A helical minibinder against the N-terminal domain of a DjlA-type co-chaperone

The starting design was a 66-residue minibinder with two helices, both resting on its target, a co-chaperone DjlA N-terminal domain-containing protein from Synechococcales. All structures and binding outcomes described here were computed, and none was measured.

Target sequence: MDIQSSGALLKVLNLVAMADGHISAEEEHLLELLTTQYKLQAKIIAWQDDLDQPTSILSLASKIASEYHQLAYKTAIMVASISRADGEDDFVCMEEQQLLNNLAATFELSLEQIEAIRHQAEQELKKQPNLWEVLYSCFGSQFENPGLL

Starting binder sequence: NNDDDDDLSDEEIIRRLSMMIADLEMMARRIRRRGGGSRRGRRLLRAIRRAIIRLMFMIMDIKINN

Predicted structure:
């Protein structure tokens, strides 16, 4: 996968994983304490500013080469489910479903393609992959897993 | 020497991010033992999970761009 598609896809997956879009006060406090303790404040602030730019999913999706659109959509479904599945109520929430719908529309996927890809994602999710396994299956030729699993 | 690090390698940054994730996982385990089923416990566990996911994406971003 080319660098532009990979970068844009990672940002799409981050938006889907964080679908409500807002950092909670508890989450922000935890990150601030740990980034201070590990002396990463400048790196993490710069990185979060880049990822938290008010970037539309339409803009990001347009940067993904068309040959990766179906893989991107499948991976986004899996990330949404994994981000919610650990003791949570729904397979995907309303915010995630809206992002997924926008992504499918931007990729110009037919209803038949959407249904087929969703079925594939559901079959793969039955294996109960963690987030690292999903990301590695999508980007794996570009890096080694950092061993956080 | 409290300037943060302009000399840190990507490998050292990833190592520190991994340690932050490990600390968050330990915190989550302690909360589950003490009453992770309460409303406050669930809120804290959700915040920890989301912080971990953000750190995982930061690690991925470093690896994809290098």
């Amino acid at each position: 996968m080319d660098i532009q598609s990979s970068g844009a896809l990672l940002k799409v997956l981050n938006l889907v994983a964080m679908a409500d879009g807002h950092i909670s006060a508890e989450e922000e406090h935890l990150l601030e304490l740990l980034t201070t303790q590990y002396k990463l404040q400048a790196k993490i602030i710069a990185w979060q500013d880049d990822l938290d730019q008010p970037t539309s999913i339409l803009s990001l999706a347009s940067k993904i080469a068309s040959e990766y659109h179906q893989l991107a959509y499948k991976t986004a479904i899996m990330v949404a489910s994994i981000s919610r599945a650990d003791g949570e109520d729904d397979f995907v929430c309303m915010e995630e479903q809206q992002l997924l719908n926008n992504l499918a529309a931007t990729f110009e996927l037919s209803l038949e393609q959407i249904e087929a890809i969703r079925h594939q994602a559901e079959q793969e999710l039955k294996k109960q992959p963690n987030l690292w396994e999903v990301l590695y299956s999508c980007f794996g030729s570009q890096f080694e897993n950092p061993g956080l699993l | 020497n409290n300037d943060d690090d302009d000399d840190l390698s990507d490998e050292e940054i990833i190592r520190r991010l991994s340690m932050m994730i490990a600390d968050l996982e330990m915190m989550a385990r302690r909360i589950r033992r003490r009453g992770g089923g309460s409303r406050r416990g669930r809120r804290l566990l959700r915040a920890i999970r989301r912080a971990i996911i953000r750190l995982m994406f930061m690690i991925m971003d470093i690896k994809i761009n290098n």

The binder's first helix lay along target L30, L34, Y38 and L40. Its second helix began with arginines facing target D20, E27 and E88, then ran across a hydrophobic surface that included target L10, W47, W132 and F139. Each variant was compared with the parent, the best design up to that point. Mutations always refer to the binder.

The first variant combined M20->Y, I48->S and M60->S, and the predicted outcome was a loss. Y20 hydrogen-bonded to the backbone of target L30 but left target T35, while position 48 stayed at the fringe. M60 had nestled among target L10, W132, L135, F139 and F143, of which serine reached only L10 and F143. Emptying that hydrophobic site was a plausible cost.

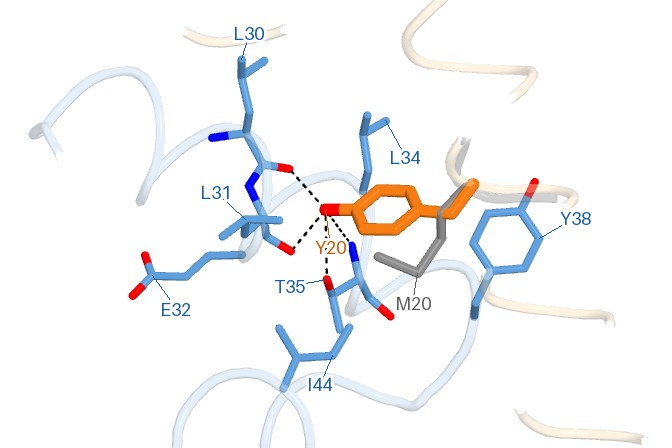
M20->Y near target L30, L34 and Y38, with the old side chain gray, the new one orange and target residues blue. Throughout, dashed lines are the polar contacts of just the one model drawn; the text goes by what most predictions agree on, which may be fewer bonds.

I13->W, I48->M and D61->E together seemed not to matter for predicted binding. W13 met target L40 and K43 as isoleucine had, and M48 only grazed target L30. E61 kept the hydrogen bond to target W47, though it approached the like charge of target D50.

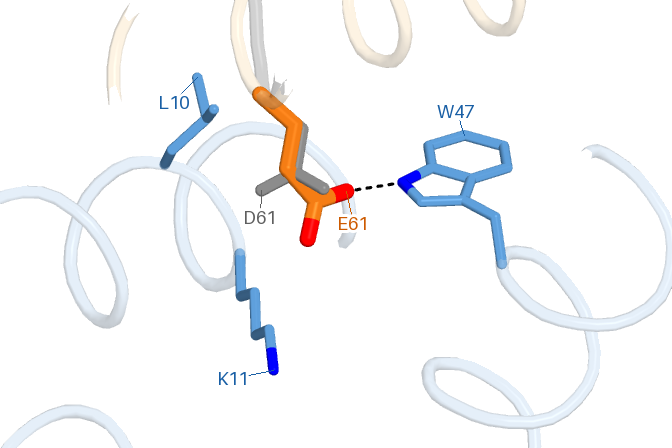
D61->E with target L10, K11 and W47.

With D5->N, the binder's modelled hold was essentially unchanged. This loop aspartate had no lasting contact, and asparagine only brushed target K43, so removing the charge had little to disturb.

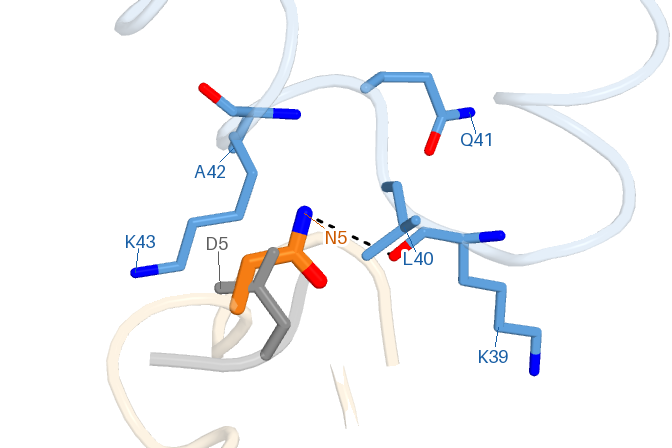
D5->N beside target K39 through K43.

With M20->A, R49->I and D61->G, the binder was expected to bind far less tightly. The parent's M20 had covered target L34, T35 and Y38, R49 had hydrogen-bonded to the backbone of target S83, and D61 to target W47. The new residues lacked that bulk or bonding ability, but the variant could not be placed reliably, so its contacts were unknown.

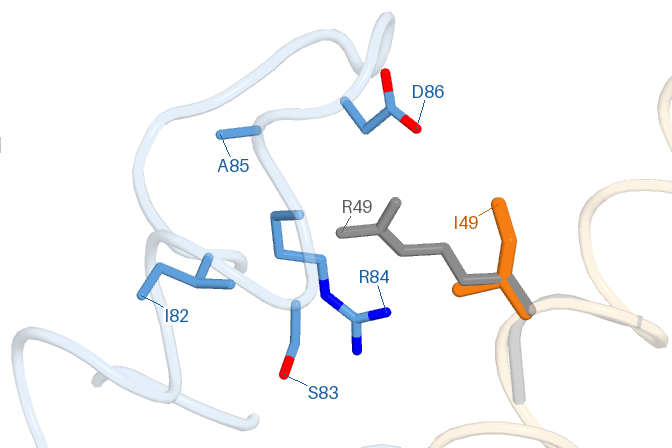
R49->I near target I82 through D86, with the variant superimposed on the parent's pose.

For D4->E, D23->W and L24->Q, the computed result was a loss. Position 4 hardly engaged the target. In the first helix, W23 leaned on target L30 and L34 but gave up aspartate's hydrogen bond to target Y38, and Q24 put a polar amide against those same leucines. Either change could have been responsible.

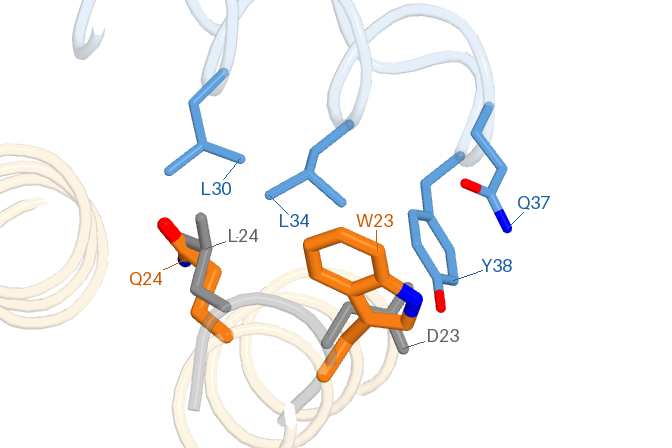
D23->W and L24->Q with target L30, L34 and Y38.

D5->E, I48->V and A51->V seemed to help predicted binding. The previously idle loop position now lay along target K39 through K43 and hydrogen-bonded to the backbone of Q41, A42 and K43, perhaps through glutamate's longer reach. In the second helix, V51 added target E27 and L30 to alanine's contact with L31, while V48 stayed peripheral. The credit could not be divided, and all three mutations passed into the new parent.

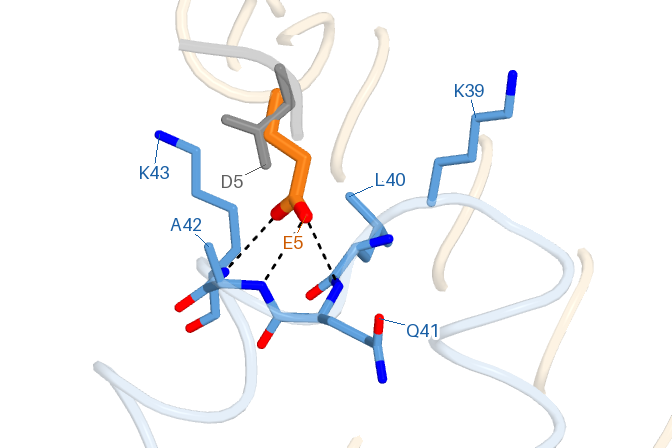
D5->E beside target K39 through K43.

With V51->F, R54->I and K63->L, the modelled hold loosened greatly. F51 traded target E27 for I44, and L63 added target P146 to its contact with F143. I54 still touched target M18 but could not form arginine's salt bridge to target E27. The added hydrophobic surface apparently did not repay the lost interactions with that glutamate.

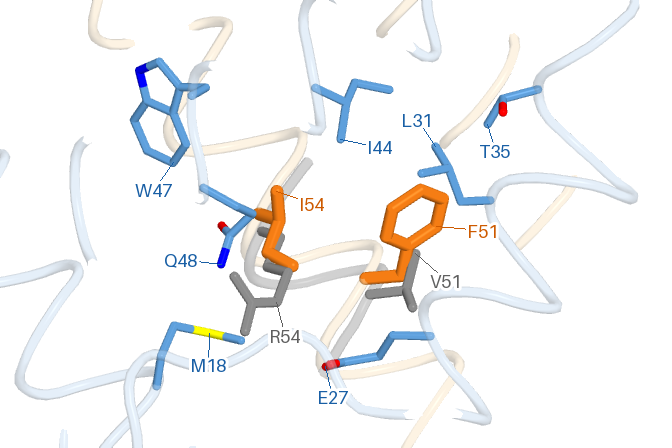
R54->I and V51->F among target M18, E27, L31 and I44.

With E5->Q, R43->M and F57->M, the binder was expected to bind less tightly. Q5 kept backbone hydrogen bonds to the target but lost target K43. M43 abandoned a salt bridge with target E26. M57 retained target L10, L13, N14 and W47 but missed A17, suggesting that it filled the pocket less completely than the ring had.

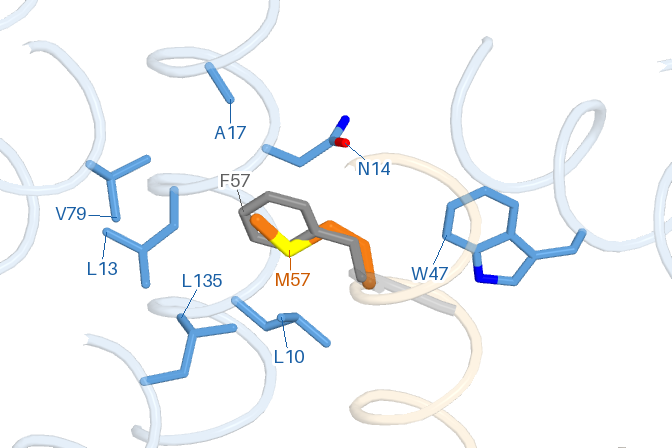
F57->M among target L10, L13, N14, A17 and W47.

The predicted outcome for E5->D, R46->I and R54->W was a large loss. The shorter D5 kept its backbone hydrogen bonding only at target K43. I46 forfeited salt bridges to target D20 and E88, and W54 the one to target E27. Tryptophan spread widely over the target, including I23, L31, W47 and L51, but that seemed a poor substitute for charge pairing.

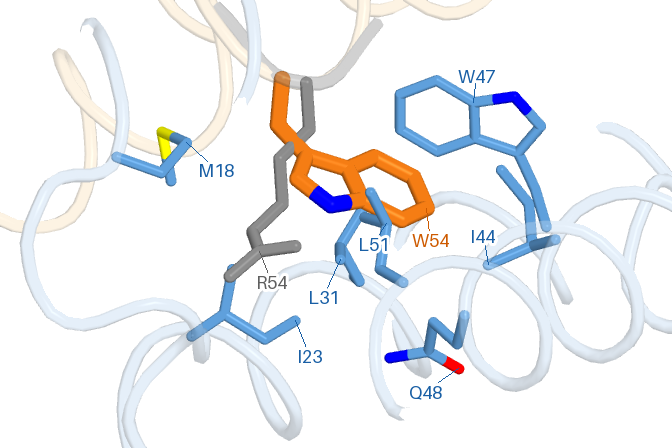
R54->W among target M18, I23, L31, W47 and L51.

L55->F seemed to help binding in the prediction. Leucine in this second-helix position had only skimmed target L31 and I44, whereas the larger ring settled against both, probably filling a hydrophobic gap. Neighboring R54 also reached target L31. This lone mutation was carried forward into the new parent.

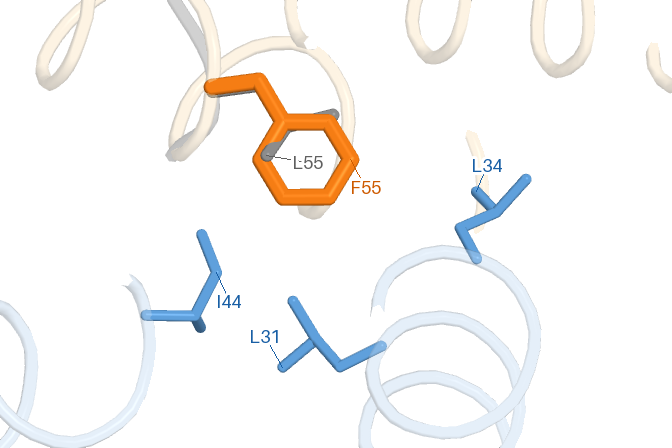
L55->F with target L31, L34 and I44.

With N2->E, D61->F and I64->L, the computed hold stayed about the same. Position 2 remained off the target. F61 added target K11 and W47, and L64 added target Q142 and F143. Binder F57 lost target W47, however, so the new ring may partly have replaced an existing contact.

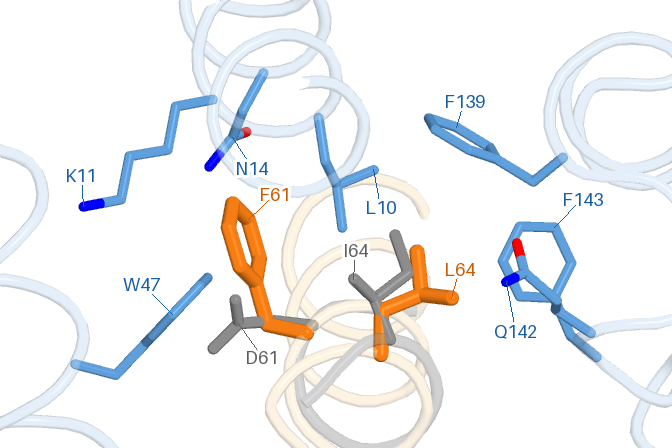
I64->L and D61->F near target L10, W47, F139 and F143.

With M58->I, the binder was expected to bind about as tightly as the parent. The shorter, branched side chain stayed on target W47 and let go of I44. That contact appeared dispensable, perhaps because binder F55 also covered target I44.

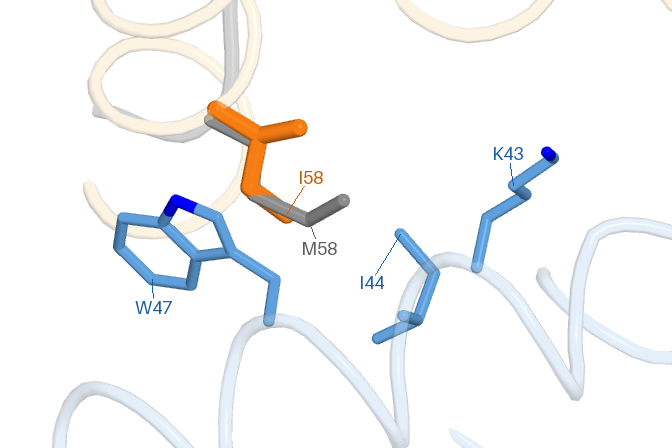
M58->I with target K43, I44 and W47.

For E5->Q, R49->M and R50->W, the modelled result was a large loss. Q5 still hydrogen-bonded to the target. M49, however, could not reproduce arginine's bonds to the backbone of target I82, S83 and R84, and W50 lost the salt bridges to target D20 and E27. The binder shifted, and its I53 left target M18 and S83, suggesting that the arginines had helped position the helix.

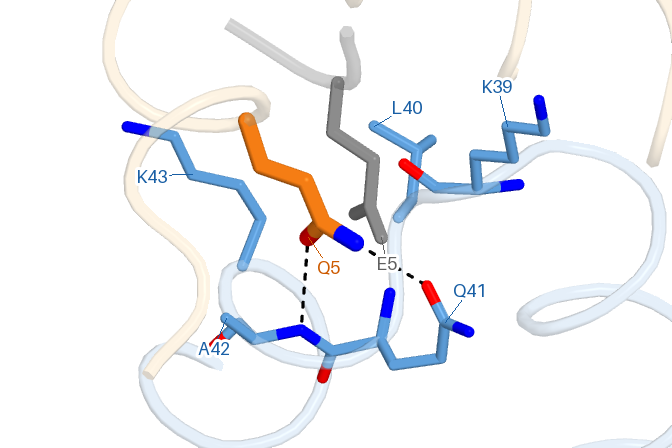
E5->Q beside target K39 through K43.

I13->V, S18->E and I64->L seemed to make little difference to predicted binding. V13 exchanged target K43 for L40, and E18 lost a faint touch on target L149. L64 again reached target Q142 and F143 without evident benefit, so these edges of the interface appeared tolerant.

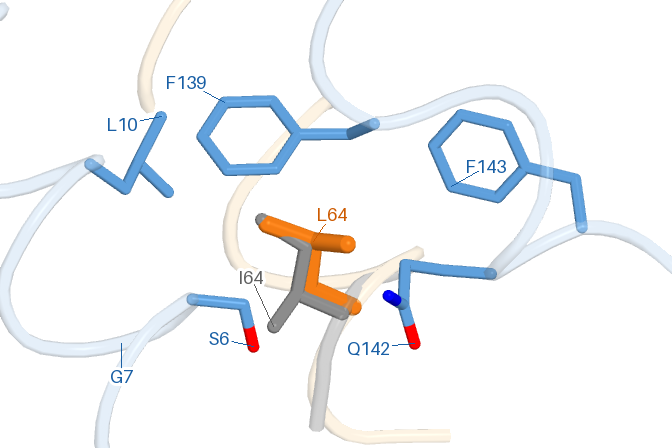
I64->L near target L10, F139, Q142 and F143.

With E5->I, R46->P and R49->H, the predicted hold loosened. I5 touched target A42 and K43 without the former hydrogen bonds. P46 removed the salt bridges to target D20 and E88, and proline may also have strained the helix. H49 rested on target I82 and L131 instead of bonding to the backbone, and the binder again moved from its parent's position.

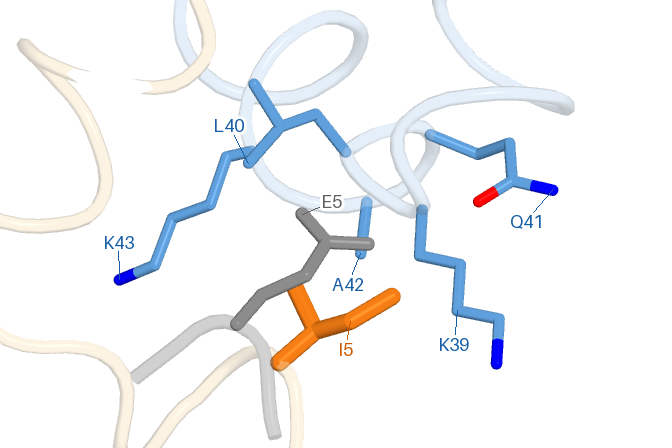
E5->I beside target K39 through K43.

With E25->Y, the binder was expected to bind less tightly. This first-helix glutamate had no persistent target contact, and tyrosine found target L148. Elsewhere, binder R49 lost its bond to the backbone of target R84, and binder D61 left target L10. The local contacts did not explain the decline.

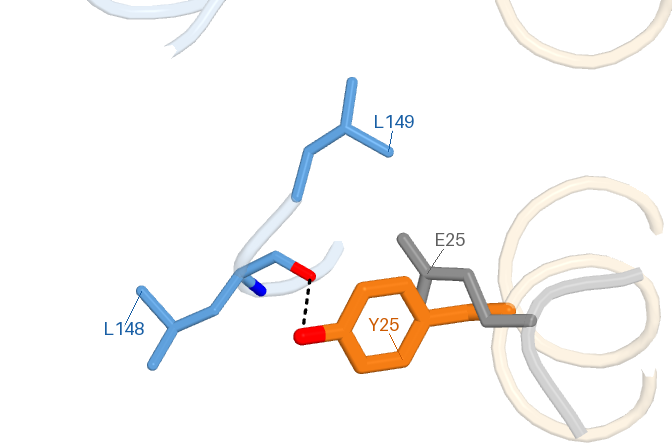
E25->Y with target L148 and L149.

The computed outcome for R16->Y, M20->V and R50->F was a large loss. Y16 lay against target Y38 and L40 without arginine's hydrogen bond to the Y38 backbone, and V20 fell short of target T35. F50 stayed near target M18 and E27 but could not pair with D20 or E27, probably a major cost. Binder E5 also lost part of its grip.

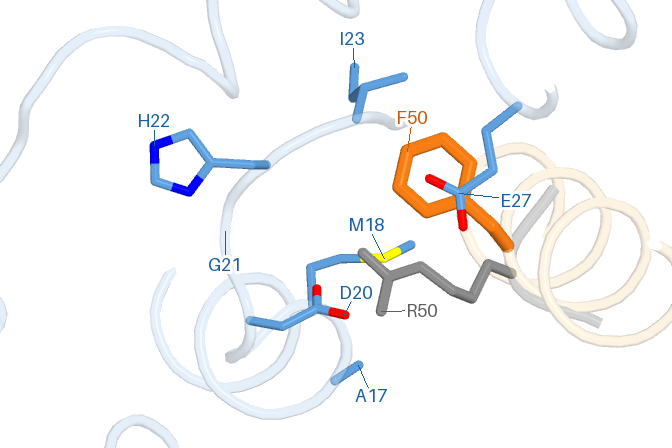
R50->F among target M18, D20, I23 and E27.

The best design overall carried D5->E, I48->V, A51->V and L55->F. It was predicted to bind far better than the starting design, with a confidently modelled interface.

Final binder sequence: NNDDEDDLSDEEIIRRLSMMIADLEMMARRIRRRGGGSRRGRRLLRAVRRVIIRFMFMIMDIKINN

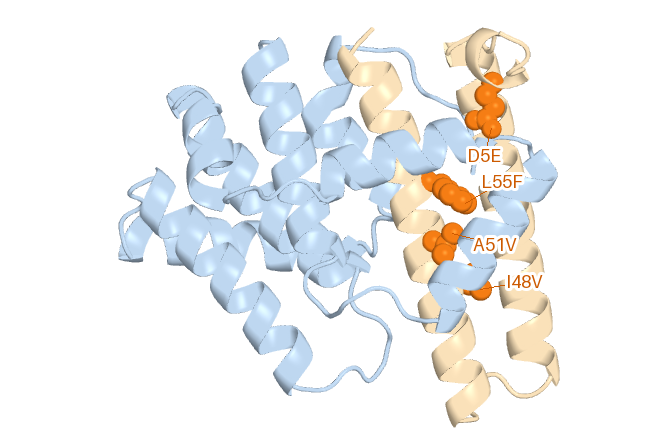
The final complex, with the target pale blue, the binder pale orange and side chains that differ from the start as orange spheres.

The predictions favored a binder that met this target's acidic patch with positive charge and its hydrophobic surface with well-fitted nonpolar side chains. Binder R43, R46, R50 and R54 paired with target E26, D20, E88 and E27, while binder R49 bonded to the backbone of target I82 through R84. Every variant that replaced one of these arginines fared worse, although each carried other mutations too.

On the hydrophobic side, the clearest preference was for phenylalanine at binder position 55, against target L31 and I44. The favored design also kept an aromatic ring at 57 and methionine at 60, and set binder M20 and L24 against the target helix bearing L34. Binder R16 and D23 supplied hydrogen bonds to target Y38. Glutamate at 5, along the target backbone, and valine at 51, against target L30 and L31, were favored as part of a group. Binder positions 13, 58 and 64 accepted the hydrophobic alternatives tried. The predictions argued against shrinking the hydrophobic anchors, placing tyrosine at 25 and, above all, trading salt bridges for hydrophobic bulk.